# Side-chain replacements in a minibinder against a Nudix hydrolase domain-containing protein

The target is a Nudix hydrolase domain-containing protein from Bacteroidota.

Target sequence: MATGKITIGNVCFLIDKNKNEILFLERFFEPMKDLFTGVGGKTNFDEDIHTSCLREINEETGLNAKNLKLKGIIKTILSGHDSSWILFIYTSSEFYGKQIDCPEGKLHWVGINDVEKLNLIGFIREIMPFVLNEDSIIEGTITHDLTGTVLSKKIIEIQ

Starting minibinder sequence: MISALARRFLRGLDHMFFDIAAHMILDELGVSPDGDDEDDEEIEAIKSGPNAELVRRLRYILRNENSMTSRERREARRSLREFVRANQ

This is the structural model for those sequences.
């Protein structure tokens, strides 16, 4: 019986409120090539979760974010395998610096009304309605397979 | 020859989706992440060759990555990518 591995990570969405746009990363490489996701990644072993989010934003975009807002905590479970993640989901509307190219994908500023048209990674698609709602904070669990297809979900809006 | 999935799925050093890629490759090769690399019947079934070493390296990273820093993870994945390229 597998004992399960849990990884702590984050996903962040930068929001330009003046242009009503949100930043996505279109992946260059398999798996899930050409699908859209937020910026983020694993926390370092001895790193604050908040600090990890700021670091990942800077590494992937060149931008320096401020005033991160926690939008939720989602456990993702890779069905049939001993892998799961605890994802801290953040937004920020305050950032500065010059955007750089990301080696892992193409960065896109996408109009908020166009987000639903993107080819989003499955769990990203499930959370975006709540991410885009300033008053929502969520918790929950999303189970997916190796292709990123969502198999089940339980999302609770706690604000 | 080295797994076609490894050649496609390990091209980037993308840390967010490495776990998915690793599990896809292990499933393709018919092995689990938890096996003992030295006495593993699953490794023996692959026979000798670059895929046995690929499995050992993928298992090592999956097993240890949560205790690594970001730099250590990047280095381990870079070394893995170089191994895959050398065995194309």
């Amino acid at each position: 019986m597998a004992t399960g591995k849990i990884t702590i990570g984050n996903v962040c969405f930068l929001i330009d409120k003046n242009k009503n746009e949100i930043l996505f990363l279109e992946r260059f490489f398999e798996p899930m090539k050409d699908l859209f996701t937020g910026v983020g990644g694993k926390t370092n072993f001895d790193e604050d979760i908040h600090t990890s989010c700021l670091r990942e934003i800077n590494e992937e975009t060149g931008l320096n974010a401020k005033n991160l807002k926690l939008k939720g905590i989602i456990k993702t479970i890779l069905s049939g395998h001993d892998s799961s993640w605890i994802l801290f989901i953040y937004t920020s509307s305050e950032f500065y610096g010059k955007q750089i190219d990301c080696p892992e994908g193409k960065l896109h500023w996408v109009g908020i009304n166009d987000v639903e048209k993107l080819n989003l990674i499955g769990f990203i698609r499930e959370i975006m309605p709540f991410v885009l709602n300033e008053d929502s904070i969520i918790e929950g669990t999303i189970t997916h397979d190796l292709t990123g297809t969502v198999l089940s979900k339980k999302i609770i809006e706690i604000q | 020859m080295i797994s076609a999935l490894a050649r496609r799925f390990l091209r980037g050093l993308d840390h967010m989706f490495f776990d998915i890629a690793a599990h896809m490759i292990l499933d393709e090769l018919g092995v689990s992440p938890d096996g003992d690399d030295e006495d593993d019947e699953e490794i023996e079934a692959i026979k000798s060759g670059p895929n046995a070493e690929l499995v050992r390296r993928l298992r090592y990273i999956l097993r240890n990555e949560n205790s690594m820093t970001s730099r250590e993870r990047r280095e381990a994945r870079r070394s893995l990518r170089e191994f895959v390229r050398a065995n194309q």

All structures and effects on binding described here are computational estimates that have not been tested by experiment.

(1) The first variant carries D27Y and is predicted to bind more weakly than the starting design, the initial baseline. Asp27, in helix 2 of the binder, rests against the target's His81 and forms a hydrogen bond with it. Tyrosine is bulkier and uncharged, so it may be a poor substitute, but the variant cannot be placed reliably on the target and its contacts are unknown. Asp27 is retained.

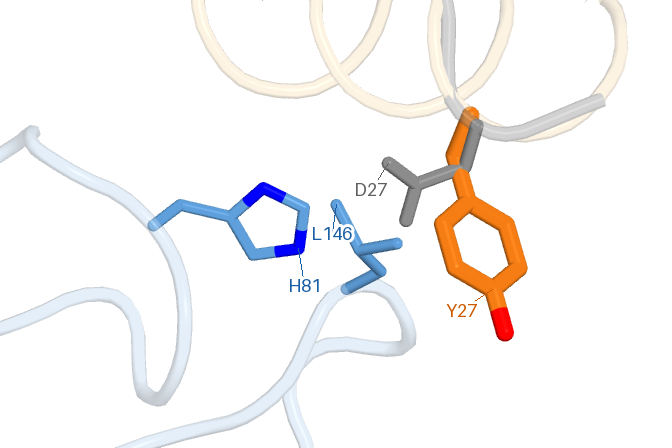
D27Y near target His81 and Leu146, with the old side chain in gray, the new one in orange and target residues in blue. In every panel, a dashed line is a polar contact in that particular model; only those that persist from model to model count as bonds in the text.

(2) F17W seems to leave predicted affinity intact. In the binder loop between helices 1 and 2, Phe17 lies against the target's Arg27, Pro31, Met32 and Ile121, and tryptophan meets the same partners. Nearby, binder Met16 gains hydrophobic contacts, while binder Asp19 loses a salt bridge to target Lys42. This largely nonpolar site apparently accepts either aromatic side chain, and the baseline is unchanged.

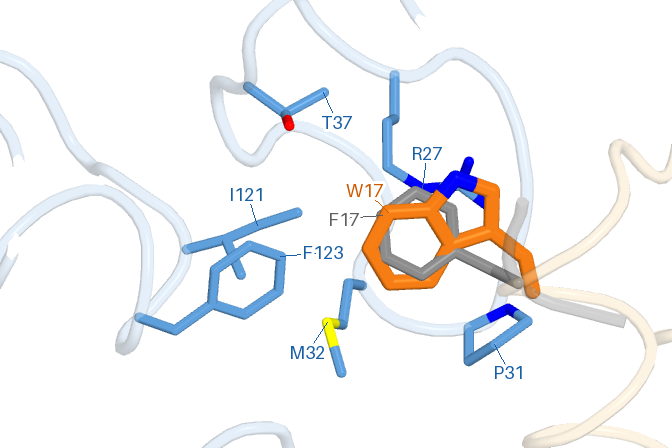
F17W among target Arg27, Pro31, Met32, Ile121 and Phe123.

(3) In silico, the affinity of D14S+F17E+E65V falls far below the baseline. Originally, the binder's loop residue Asp14 sits near target Glu104, Phe17 occupies its nonpolar site, and Glu65 in binder helix 4 forms salt bridges with target Lys5 and Lys42. No dependable arrangement of the new complex emerges. Charging the aromatic position and removing the lysines' partner are both plausible costs, but their effects cannot be separated. All three replacements are discarded.

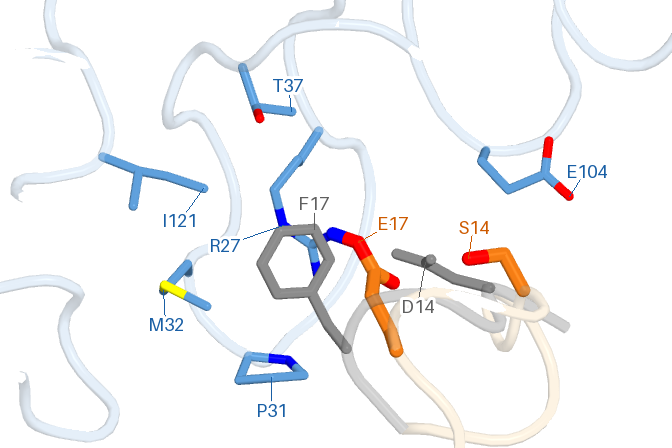
F17E and D14S with target Arg27, Pro31, Met32, Glu104 and Ile121.

(4) With F9Y+M16R, the binder is predicted to bind more strongly than the baseline. Tyr9, in helix 1, preserves phenylalanine's contacts with target Glu30 and Pro31. In the binder loop, Met16 lies against target Val11, Gly40 and Gly41. Arginine keeps the glycine contacts, adds a hydrogen bond to the backbone of target Gly38, and forms salt bridges with target Glu60 and Glu104. A long, positive side chain probably suits this acidic site despite the nearby target Arg27, although its effect is not isolated from F9Y. Both replacements enter the baseline.

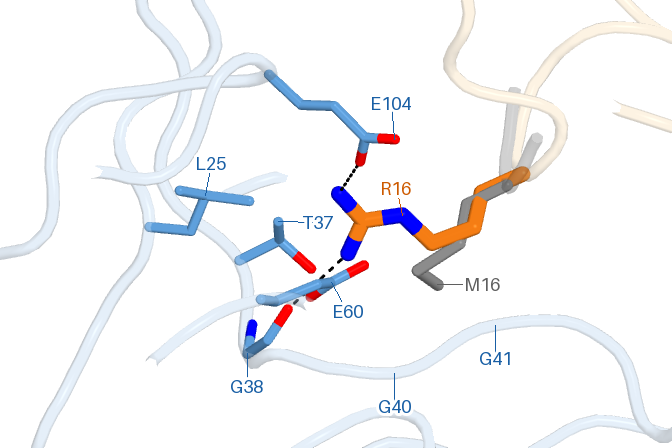
M16R beside target Gly38, Gly40, Gly41, Glu60 and Glu104.

(5) L62Y appears to enhance modelled affinity. Leu62, in binder helix 4, makes a backbone hydrogen bond to target Lys5. Tyrosine keeps this bond and also settles against the lysine, suggesting that its ring offers a useful surface to the lysine's hydrocarbon stem. Among the changes elsewhere, binder Phe17 now reaches target Phe123. Tyr62 is carried forward.

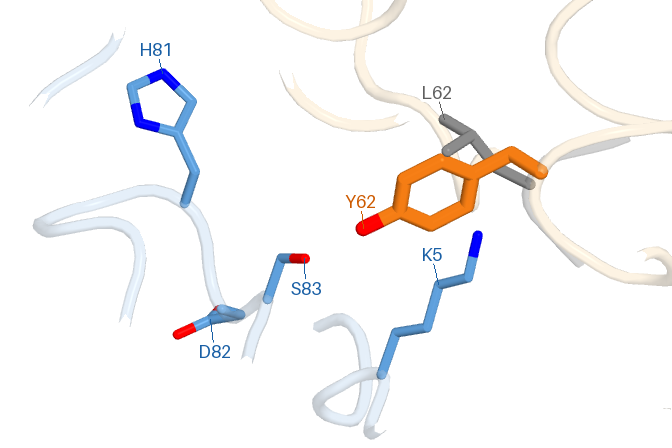
L62Y with target Lys5, His81, Asp82 and Ser83.

(6) The computed affinity of I43L+N64E+R73H improves over the baseline. Binder positions 43 and 64, in helices 3 and 4, have no persistent target contact before or after replacement. In helix 5, Arg73 touches target Lys42 and bonds to the backbone of target Thr43, whereas histidine does neither. Elsewhere, binder Arg11 gains contact with target Phe29, and binder Asp19 trades its interactions with target Lys5 for a hydrogen bond to target Trp85. Contacts at the replaced positions do not explain the gain, and the three enter the baseline together.

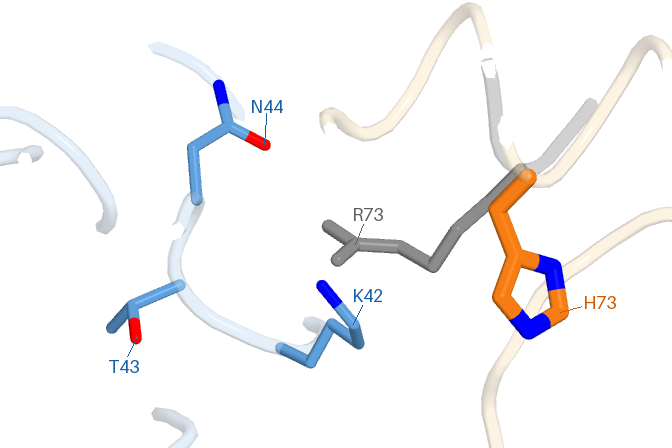
R73H near target Lys42, Thr43 and Asn44.

(7) The R77Y variant is expected to bind more weakly than the baseline. Neither arginine nor tyrosine at this helix 5 position engages the target steadily. The binder's loop residue His15 does lose its contacts with target Gly41 and Lys42, so the cost may be indirect, though its route is unclear. Arg77 stays.

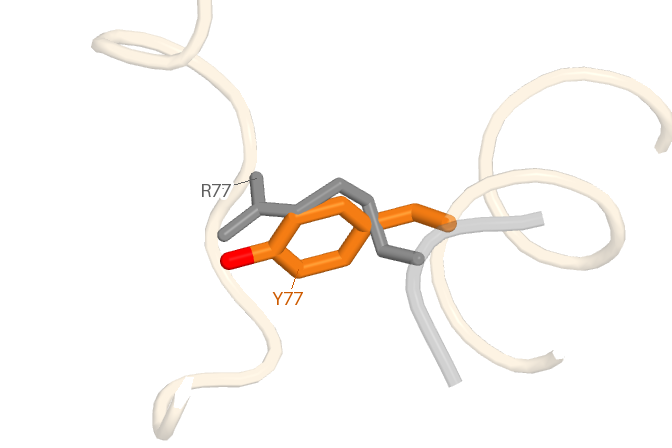
R77Y, with no target residue close enough to be drawn.

(8) D14S+P33A seems to diminish predicted affinity. In the current baseline, binder Asp14 forms a salt bridge with target Arg27 and a backbone hydrogen bond to target Glu104. Serine still touches Glu104 but makes neither bond. Binder position 33, in a later loop, has no lasting target contact as proline or alanine. The lost bonds offer the likelier explanation, although removing a proline could also loosen the binder. Neither replacement is kept.

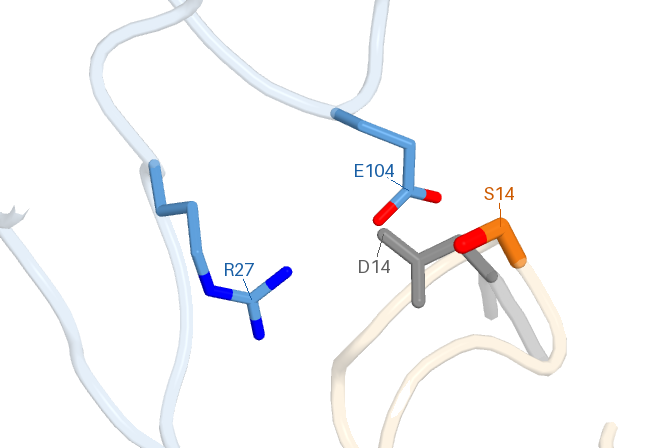
D14S beside target Arg27 and Glu104.

(9) In silico, affinity declines sharply for Y62R+N66I, both in binder helix 4. Arg62 preserves tyrosine's hydrogen bond to the backbone of target Asp82, but puts a positive charge near target Lys5 in place of the ring contact. Binder Asn66 forms hydrogen bonds with target Thr7 and the backbone of target Ile6, whereas isoleucine only grazes target Phe45. Charge repulsion and lost polar bonds may both contribute, and the baseline stands.

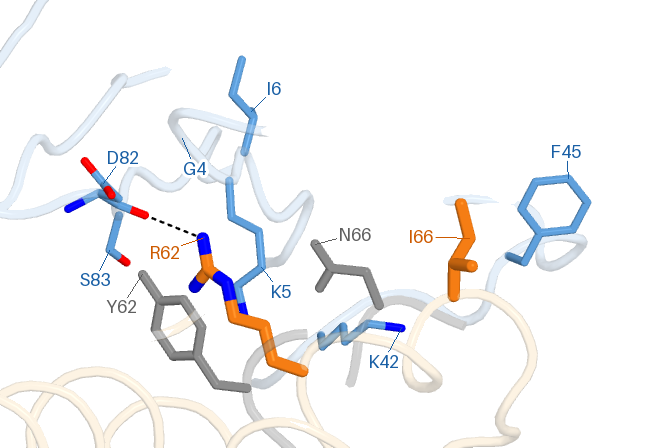
Y62R and N66I with target Lys5, Ile6, Phe45 and Asp82.

(10) The binder carrying D14S+H15E is predicted to bind more weakly than the baseline. Ser14 again lacks the salt bridge to target Arg27. Its loop neighbour His15 lies against target Gly41 and Lys42, with hydrogen bonds to the Lys42 backbone and to target Glu56. Glutamate gains a salt bridge with Lys42, but gives up those bonds and brings a negative charge close to Glu56. The new ion pair apparently cannot cover the combined losses, and the variant is dropped.

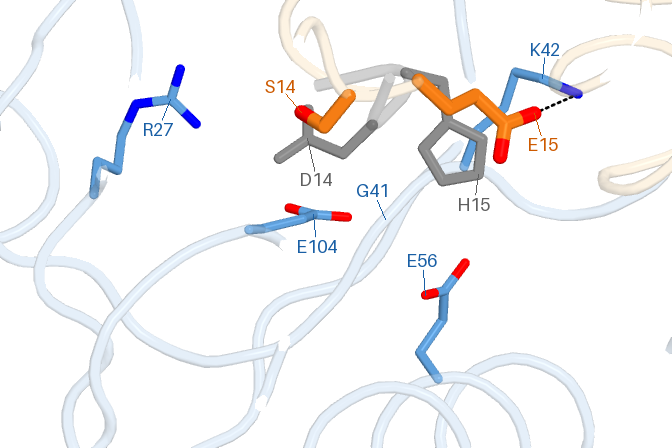
H15E and D14S among target Arg27, Gly41, Lys42, Glu56 and Glu104.

(11) F17S appears to reduce modelled affinity greatly. The binder's Phe17 spans target Arg27, Pro31, Met32, Ile121 and Phe123, of which serine reaches only Pro31. A small polar side chain presumably leaves much of this surface uncovered. Together with the tolerance of tryptophan in an earlier baseline, this suggests that the site needs a large hydrophobic group. Phe17 is retained.

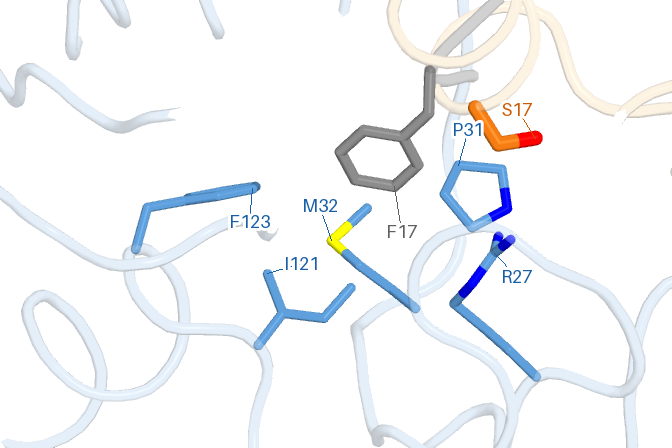
F17S with target Arg27, Pro31, Met32, Ile121 and Phe123.

(12) The computed affinity of D14S alone declines relative to the baseline. The binder loop loses its salt bridge to target Arg27 and its backbone hydrogen bond to target Glu104, while binder Phe17 parts from target Phe123. Serine therefore carries a cost of its own. Removing the negative charge near Glu104 might seem helpful, but aspartate's favorable interactions appear to outweigh that repulsion. Asp14 stays.

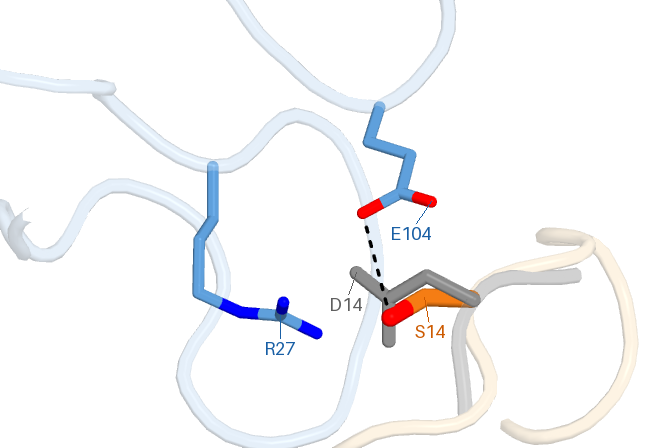
D14S near target Arg27 and Glu104.

(13) The combination L5V+D14S+H15E is expected to bind more weakly than the baseline. Position 5, in binder helix 1, makes no regular target contact with either side chain. The loop behaves much as in variant 10: Ser14 lacks the link to target Arg27, and Glu15 pairs with target Lys42 while sitting near the like-charged target Glu56. Adding L5V brings no evident rescue, and none of the replacements is adopted.

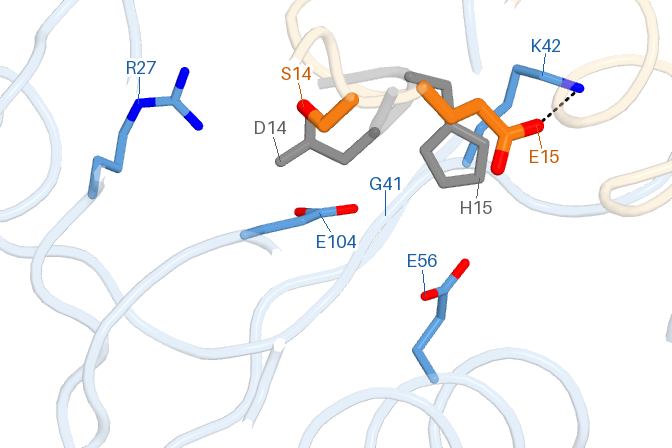
H15E and D14S beside target Arg27, Gly41, Lys42, Glu56 and Glu104.

(14) R8K+R11K+D14N seems to diminish predicted affinity severely. In binder helix 1, Lys8 touches target Glu30 without arginine's salt bridge. In the loop, Lys11 only brushes target Phe29, against which Arg11 rests. Binder Asn14 forms a hydrogen bond with target Glu104 but, being neutral, has no salt bridge to target Arg27. Each replacement is chemically conservative, yet each erodes a specific interaction. Their shares of the loss are unresolved, and the baseline is kept.

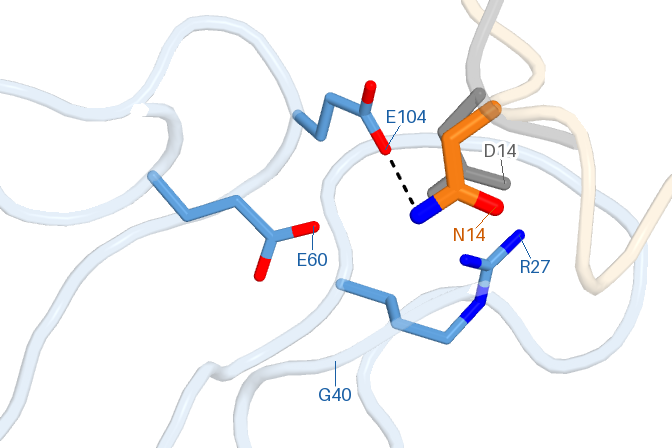
D14N with target Arg27, Gly40, Glu60 and Glu104.

(15) In silico, the affinity of L5V+D14S drops far below the baseline. Binder Val5, like leucine, has no stable target partner, and Ser14 loses the same bonds as before. In addition, binder Arg11 leaves target Phe29, and binder His15 loses its hold on target Gly41 and the Lys42 backbone. The decline exceeds that of D14S alone, hinting at an indirect effect of valine, which is less suited to helices than leucine. However, L5V adds no obvious penalty in variant 13, so the cause remains uncertain. The pair is discarded.

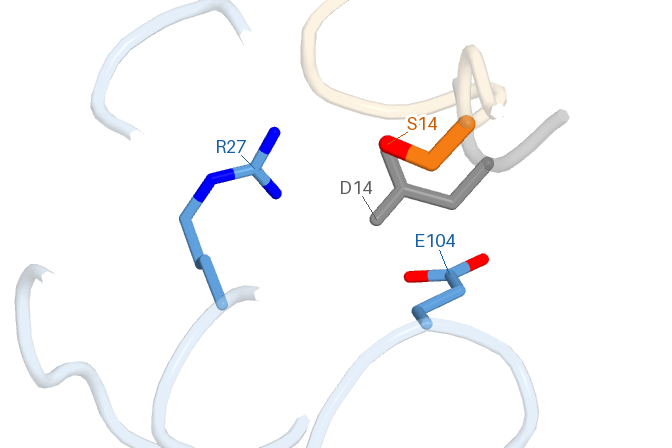
D14S alongside target Arg27 and Glu104.

(16) With R16N, the binder is predicted to bind more weakly than the baseline. From the binder loop, Arg16 forms a salt bridge with target Glu60 and hydrogen bonds to the backbone of target Gly38 and Gly40. Asparagine bonds to the target backbone at Gly40 and Lys42, but loses the salt bridge and the close fit against target Gly40 and Gly41. Since neutral methionine also belongs to a less favored design, reach combined with positive charge probably matters here. Arg16 is retained.

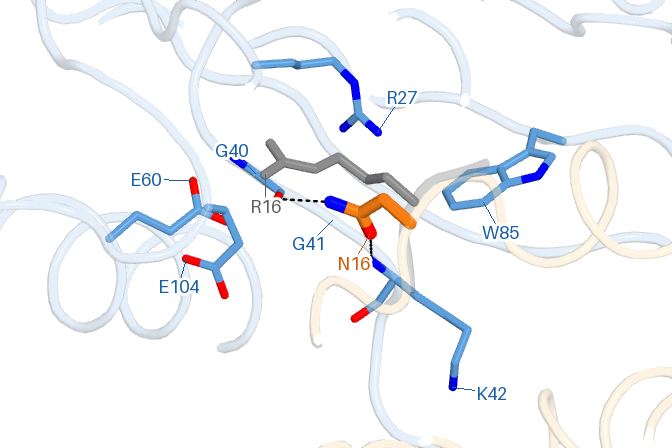
R16N among target Gly40, Gly41, Lys42, Glu60 and Glu104.

(17) R8N appears to leave modelled affinity essentially unchanged. Arg8, in binder helix 1, forms a salt bridge with target Glu30, which the shorter asparagine scarcely reaches. This ion pair seems dispensable, which suggests, without proving, that the loss in variant 14 owes more to the loop replacements. With no gain, the baseline keeps Arg8.

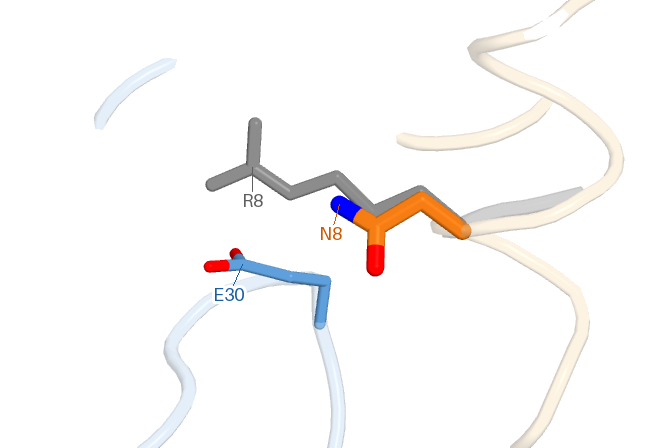
R8N beside target Glu30.

The best design overall is variant 6, which carries F9Y+M16R+I43L+L62Y+N64E+R73H relative to the start. It is predicted to bind far more strongly than the starting design, and its interface is modelled with confidence.

Final sequence: MISALARRYLRGLDHRFFDIAAHMILDELGVSPDGDDEDDEELEAIKSGPNAELVRRLRYIYREENSMTSREHREARRSLREFVRANQ

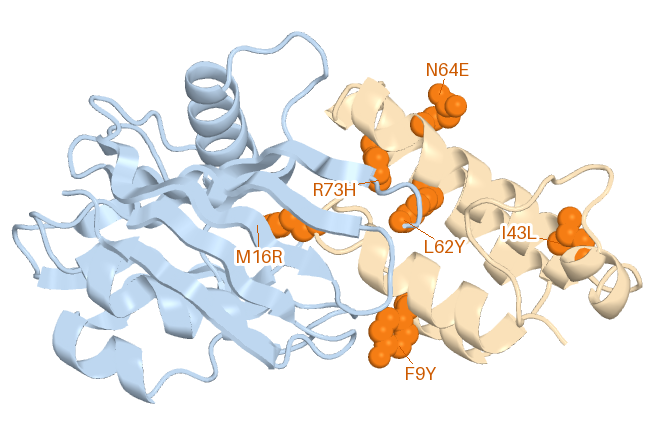
The final complex, with the target in pale blue, the binder in pale orange and side chains that differ from the start as orange spheres.

The predictions favor a binder whose loop at positions 14 to 17 matches several neighbouring target surfaces. Single replacements give the clearest support for aspartate at 14, paired with target Arg27; arginine at 16, reaching target Glu60 and the glycine-rich backbone; and a large aromatic residue at 17, covering target Pro31, Met32, Ile121 and Phe123. Histidine at 15 appears suited to target Lys42 and Glu56, though it is never replaced alone.

Outside this loop, the predictions favor tyrosine at binder position 62 against target Lys5, and aspartate at 27 beside target His81. Support for a hydrogen-bonding asparagine at 66, an acidic residue at 65 and arginine at 11 comes only from combined replacements. Binder Ile20, Ala21 and Met24 add nonpolar contacts around target Pro31 and Leu146, but their importance is untested. Position 8 tolerates the loss of its salt bridge.

The changes to avoid are small or charged residues at binder position 17, neutral ones at 14 and a short neutral one at 16, and probably also a positive charge facing target Lys5 or a nonpolar residue at 66. Positions without steady target contacts also need care, since a replacement such as R77Y can still lower predicted affinity.